Sequence changes in a nanobody designed against YdgT

The target is the transcription modulator YdgT from Mixta.

Target sequence: MTTQDYLLKFRKVNTSESLEKLFDHLNYSLTDDQELMNMYRAADHRRAELVSGGRLFNLGEVPKSVWRYVI

Starting nanobody, numbered sequentially along the chain: QVQLVESGGGLVQAGDSLTLSCAASGRSVSTYAMGWFRQHPGKEREFVASILGIRDLTYYADSVKGRFTISRDDVKNMVYLQMNSLKPEDTAVYYCAASDSYRLPFVEEGYKYWGQGTQVTVSS

Predicted structure:
Amino acid sequence: MTTQDYLLKFRKVNTSESLEKLFDHLNYSLTDDQELMNMYRAADHRRAELVSGGRLFNLGEVPKSVWRYVI
Amino acid sequence: QVQLVESGGGLVQAGDSLTLSCAASGRSVSTYAMGWFRQHPGKEREFVASILGIRDLTYYADSVKGRFTISRDDVKNMVYLQMNSLKPEDTAVYYCAASDSYRLPFVEEGYKYWGQGTQVTVSS
Repeated sequence: MTTQDYLLKFRKVNTSESLEKLFDHLNYSLTDDQELMNMYRAADHRRAELVSGGRLFNLGEVPKSVWRYVI
Repeated sequence: QVQLVESGGGLVQAGDSLTLSCAASGRSVSTYAMGWFRQHPGKEREFVASILGIRDLTYYADSVKGRFTISRDDVKNMVYLQMNSLKPEDTAVYYCAASDSYRLPFVEEGYKYWGQGTQVTVSS
């Protein structure tokens, strides 16, 4: 699965709590390094969307100012 | 106190290879994420590569995939960036960085500790 595929999976949940539960499940279950990194990138992207009031961004288009609110 | 010191920069010709090193102290390079960023003249720093302590996961910017390799040596507490097939557009100051979490390993906002940078200049 690509980063976009994982992002669509993460967009099915709408709270930080549900996002982190899905992330933890995938982090335990995935064994392929490239899929793990694709999933990690998508999880961070979705964290940025959730801190932006649920606004959706295309991959690579999260405004730089948003990242400070994810940490 | 965490300190990062880059070395290995220099002037090279297009097509050459170069290895950057980052000596870390005050923290293990296997803790959370270590990353390489670069800054072109007049531009913001951009992500180059990262390596996570979990399973040695690595990630690369699209512009360097297949040409650059990040690695680390836990015994020497070093992080490396092997740069092959260098192009003039790779000319930048390269920074080593270390994070406080596994979040955001591919953006500069995820990194707390930074080196002073090492200049890489690729002539055509």

All structures and binding effects described here are computed predictions, not measurements.

Mutant 1. R55Y replaces the binder's CDR2 residue Arg55, which rests against target Leu36. With this change, the binder is predicted to bind less tightly than the starting design, the current lead. No reliable pose emerges, so the cause is uncertain.

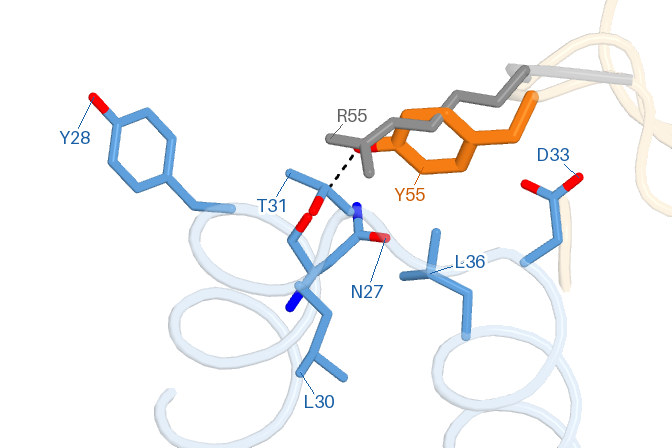
R55Y near target Asp33 and Leu36, with the old side chain gray, the new one orange and target residues blue. Here and below, any dashes link polar atoms that lie close in one sampled model; the description keeps to bonds found in a majority of the models.

Mutant 2. R55M exchanges the same arginine, beside target Leu36, for methionine. Under this variant, interaction is expected to be strongly disfavoured. The complex cannot be placed with confidence. Methionine is long and flexible but neutral, so charge may matter here, at least in the starting design.

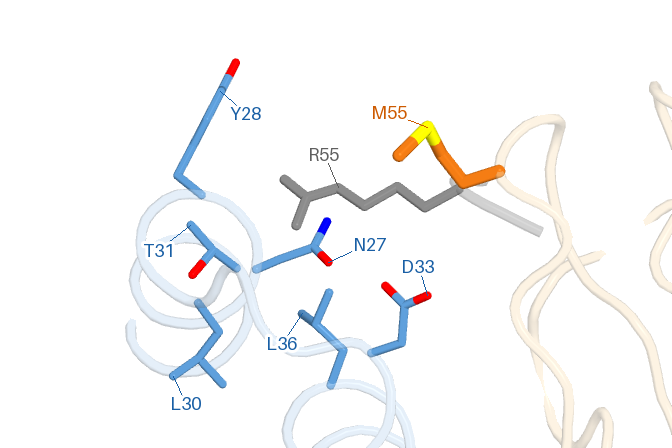
R55M laid onto the earlier pose, near target Asp33 and Leu36.

Mutant 3. L104P alters CDR3 Leu104, which touches target Asp44, Trp67 and Val70 and hydrogen-bonds to Asp44 through its backbone. What this produces in the prediction is much weaker binding. The pose is unresolved, but proline lacks an amide hydrogen and leucine's reach, so both bonding and packing may suffer.

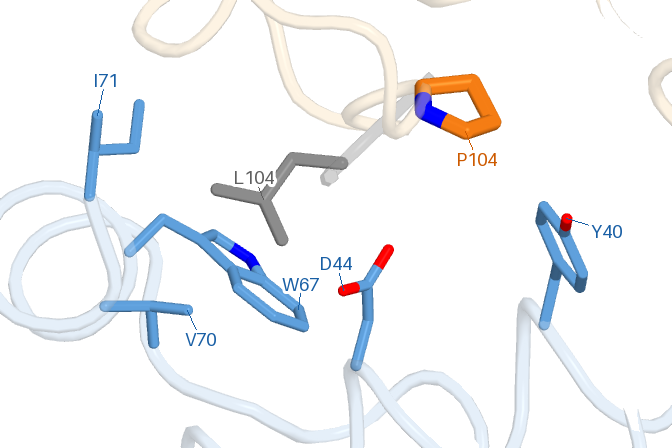
L104P laid onto the earlier pose, near target Asp44, Trp67 and Val70.

Mutant 4. R55K substitutes lysine for the arginine contacting target Leu36. If we introduce it, we expect roughly steady binding, and the current lead stays. Lys55 keeps that contact and hydrogen-bonds to the target's Leu30 backbone, while binder Leu52 leaves target Met37. The conserved positive charge, near target Asp33, may explain the tolerance.

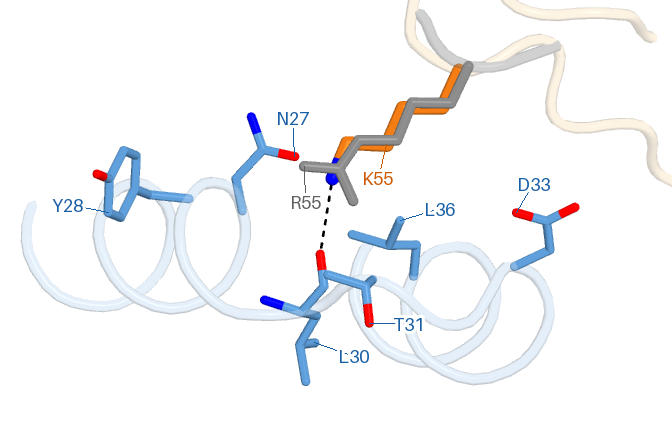
R55K near target Leu30, Asp33 and Leu36.

Mutant 5. V107P replaces CDR3 Val107, which lies against target Trp67. With proline here, the modelled binder holds the target far less tightly. No dependable pose is obtained; proline may restrict the loop conformation that presents this position to Trp67.

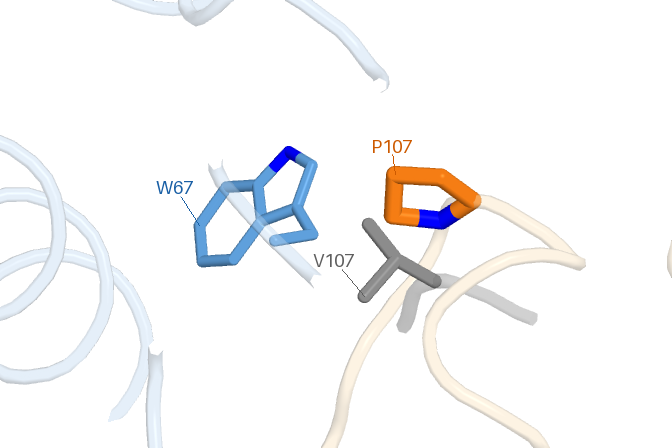
V107P beside target Trp67.

Mutant 6. V107I adds one carbon to the valine facing target Trp67. Under this variant, predicted interaction is essentially unaffected, and the change is not kept. Ile107 still meets Trp67, suggesting room for a larger side chain. Elsewhere, binder Leu52 loses target Met37, and binder Glu108 loses its salt bridge to target Lys64.

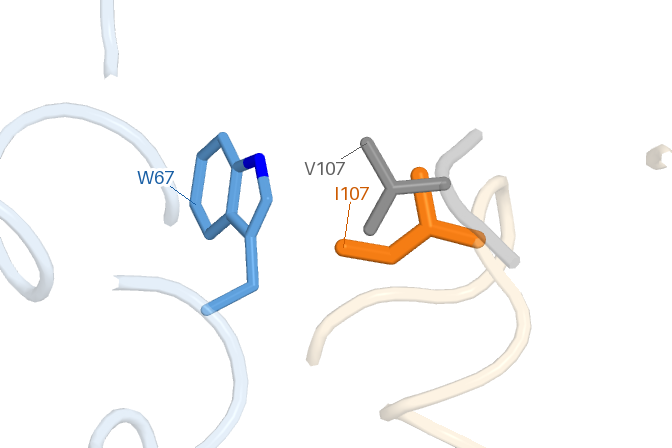
V107I beside target Trp67.

Mutant 7. L52S and L57P replace two CDR2 leucines. Leu52 touches target Met37 and Tyr40, and Leu57 touches target Asp33, Leu36 and Met37. The pair produces much weaker computed binding. The pose is uncertain; lost hydrophobic cover over the target helix is plausible, but neither change can be singled out.

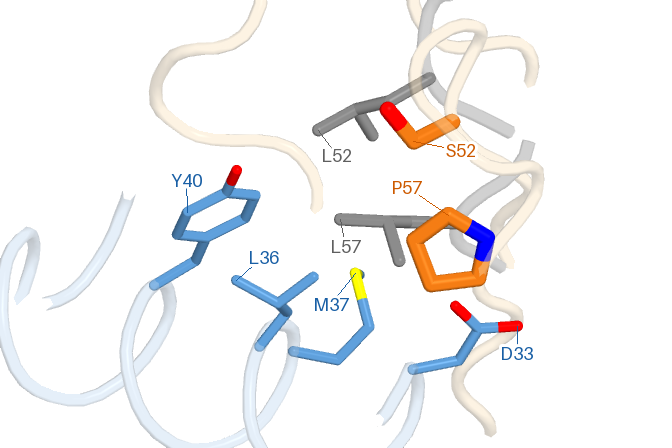
L52S and L57P near target Asp33, Leu36, Met37 and Tyr40.

Mutant 8. R103Y, L104S and V107L alter CDR3 together. Arg103 forms a salt bridge with target Glu20, hydrogen-bonds to the target's Val70 backbone and lies against its like-charged Arg47. Leu104 touches target Asp44, Trp67 and Val70, and Val107 also meets Trp67. If we introduce all three, we expect looser binding. No trustworthy pose results, though losing a charge pair and nonpolar packing could both contribute.

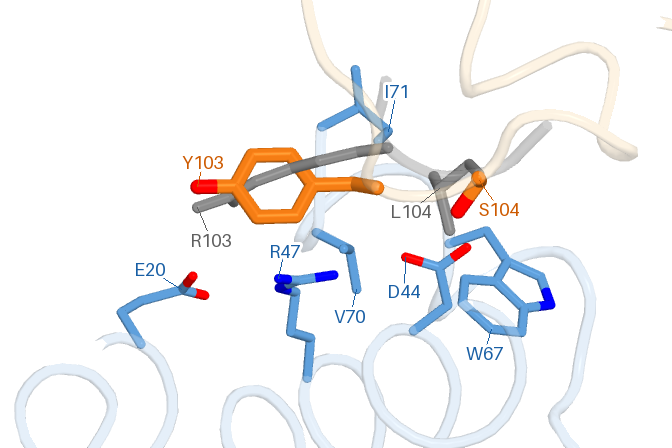
R103Y and L104S near target Glu20, Asp44, Arg47 and Trp67.

Mutant 9. Y102D and P105W replace CDR3 residues that only graze target Tyr40 and Asp44, respectively. With both, the binder is predicted to bind far more tightly, and this mutant becomes the current lead. Asp102 makes no persistent contact, and Trp105 merely brushes Tyr40 and Asp44, which hardly explains the gain. The effect may be indirect: binder Arg55 gains a salt bridge to target Asp33, and binder Leu57 reaches Tyr40.

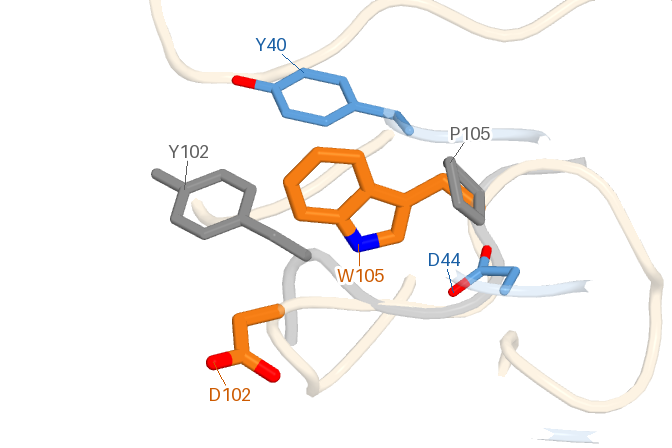
Y102D and P105W near target Tyr40 and Asp44.

Mutant 10. F106Y adds a hydroxyl to CDR3 Phe106, now nestled against target Met37, Tyr40 and Arg41. Under this variant, interaction is predicted to be strongly disfavoured. Tyr106 hydrogen-bonds to the Arg41 backbone and touches target Arg41 and Asp44. Binder Trp105 gains Met37, but binder Arg55 and Arg103 lose hydrogen bonds to the backbones of target Thr31 and Ile71, respectively. In this sequence context, accommodating the hydroxyl may disturb distant contacts.

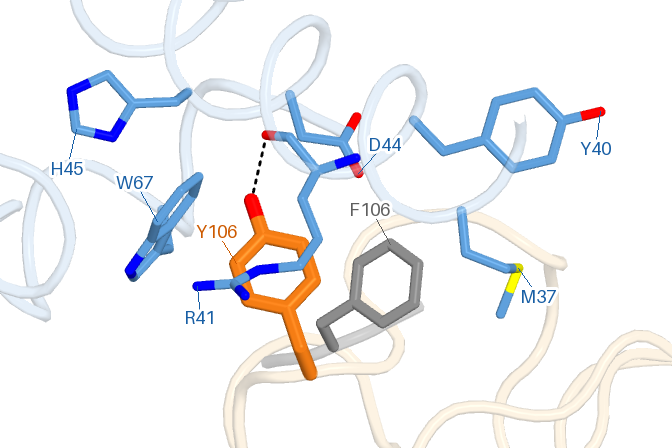
F106Y near target Met37, Tyr40, Arg41 and Asp44.

Mutant 11. F106Y is combined with V107R and Y111F. Phe106 touches target Met37, Tyr40 and Arg41, Val107 touches target Trp67, and Tyr111 has no stable contact. What the trio produces is tighter predicted binding, making it the current lead. Tyr106 now hydrogen-bonds to target Asp44, Arg107 retains Trp67, and Phe111 makes no lasting contact. Binder framework Glu44 gains a salt bridge to target Lys64, while binder Arg55 loses its bridge to target Asp33. Since F106Y alone is unfavourable, its companions may help the tyrosine settle differently, though their roles cannot be separated.

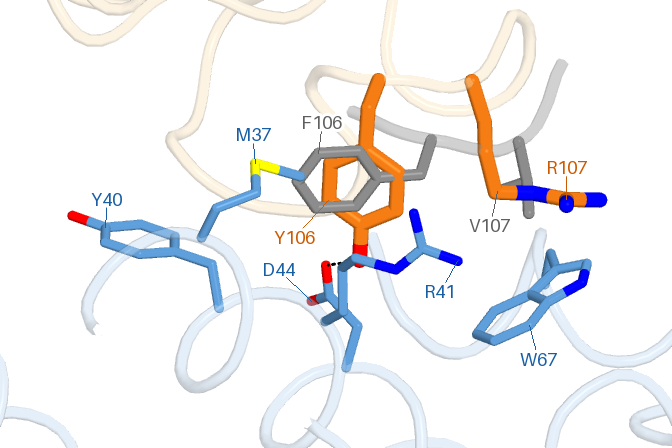
F106Y and V107R near target Arg41, Asp44 and Trp67.

Mutant 12. Y32L, R55V and W105F span all three CDRs. Tyr32 has no stable contact, Arg55 touches target Leu36 and bonds to the target backbone at Asn27 and Leu30, and Trp105 now covers target Met37 and Tyr40. If we introduce these changes, computed binding holds about steady, and the current lead stays. Leu32 remains unengaged, Val55 grazes Tyr40, and Phe105 keeps both of tryptophan's partners. Preserved aromatic packing and a new contact from binder Leu57 to Met37 may offset the arginine's loss.

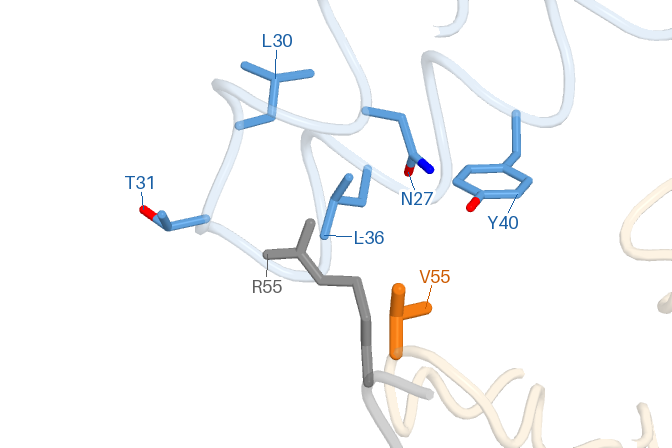
R55V near target Asn27, Leu30, Leu36 and Tyr40.

Mutant 13. L52V shortens the CDR2 leucine on target Tyr40, and E109W enlarges the CDR3 glutamate on target Trp67. With both, the binder is expected to bind far less tightly. Without a credible pose, lost reach at position 52 and crowding at 109 remain conjectures.

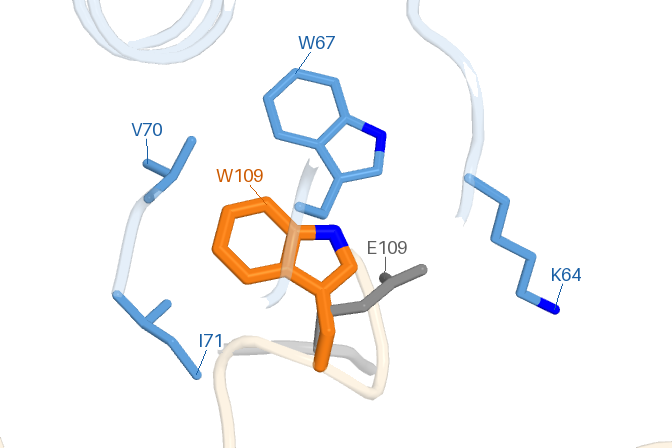
E109W laid onto the earlier pose, near target Lys64 and Trp67.

Mutant 14. L52Y and L57H replace leucines that both touch target Tyr40, with Leu57 also meeting target Asp33. Under this variant, modelled interaction is strongly disfavoured. Tyr52 retains Tyr40, and His57 hydrogen-bonds to Asp33 and touches target Leu36. However, binder Arg55 loses target Asn27 and Leu36, and binder Asp102 loses Tyr40. The rigid, more polar rings may fit this helix less well than leucines.

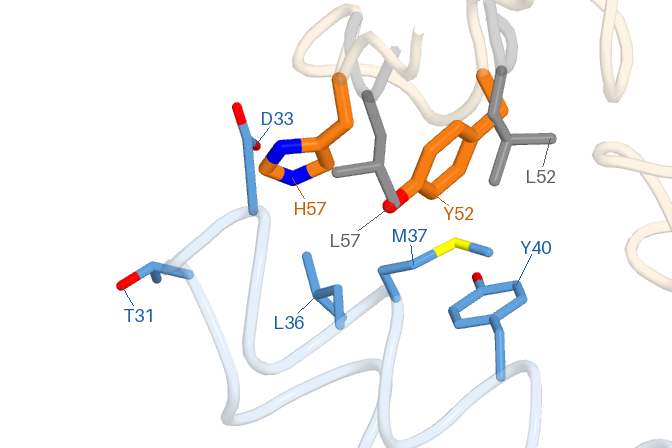
L52Y and L57H near target Asp33, Leu36 and Tyr40.

Mutant 15. Y106E replaces the tyrosine that touches target Met37 and Arg41 and hydrogen-bonds to target Asp44. What it produces is weaker predicted binding. Glu106 forms a salt bridge with Arg41, but the ring's contacts disappear, as does the bridge from binder Glu44 to target Lys64. The new charge pair probably cannot repay the lost packing, particularly near acidic Asp44.

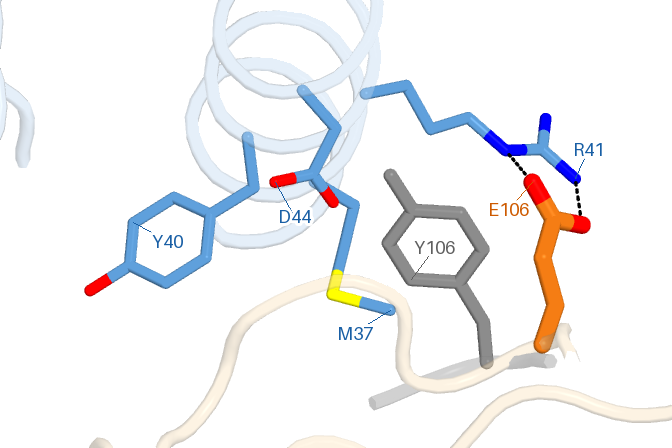
Y106E near target Met37, Arg41 and Asp44.

Mutant 16. G53W places tryptophan at CDR2 Gly53, which has no persistent target contact. If we introduce it, we expect tighter binding, and it becomes the current lead. Trp53 lies against target Tyr40, binder Leu52 shifts from Tyr40 to target Met37, and binder Ile54 gains target Leu36 and Tyr40. This broader hydrophobic cover may outweigh the hydrogen bonds that binder Arg55 loses to target Asn27 and Leu30.

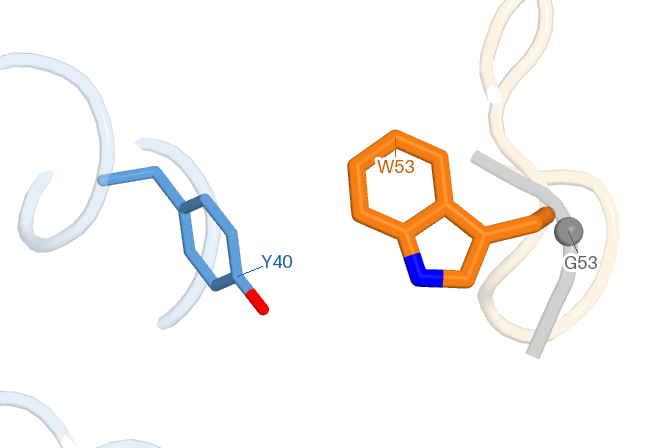
G53W beside target Tyr40.

The best design overall is mutant 16, which carries G53W, Y102D, P105W, F106Y, V107R and Y111F. Its interface is confidently modelled, and its predicted binding is far tighter than that of the starting design.

Final sequence: QVQLVESGGGLVQAGDSLTLSCAASGRSVSTYAMGWFRQHPGKEREFVASILWIRDLTYYADSVKGRFTISRDDVKNMVYLQMNSLKPEDTAVYYCAASDSDRLWYREEGFKYWGQGTQVTVSS

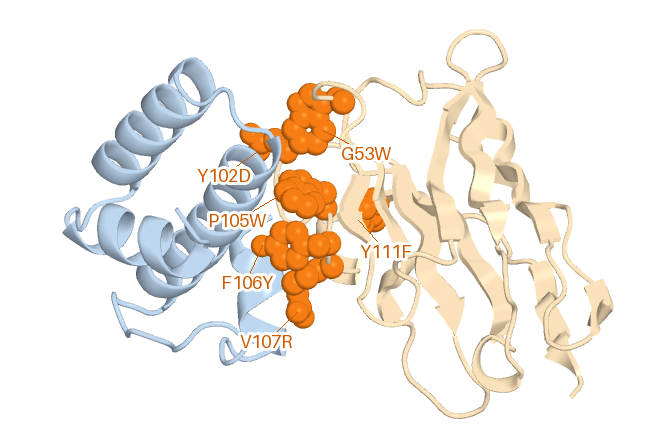
The final complex, with the target pale blue, the binder pale orange and side chains that differ from the start as orange spheres.

The predictions favour hydrophobic and aromatic cover over target Leu36, Met37 and Tyr40, supplied by binder Leu52, Trp53, Ile54, Leu57 and an aromatic residue at 105. Binder Tyr59 and a ring at 106 engage target Arg41, although tyrosine at 106 is favoured only alongside V107R and Y111F. Binder Leu104 provides a backbone hydrogen bond to target Asp44 and contacts target Trp67, which also accepts valine, isoleucine or, in combination, arginine at binder position 107. Complementary charges pair binder Arg103, Arg55 and Glu44 with target Glu20, Asp33 and Lys64, respectively, though Arg55 is replaceable in some settings.

The predictions disfavour proline at binder positions 104 and 107, glutamate at 106, and tyrosine or methionine at 55. They also disfavour the tested combinations that replace binder Leu52, Leu57 or Arg103 and Leu104, and they suggest that an added hydrogen bond or salt bridge need not help when it costs existing packing.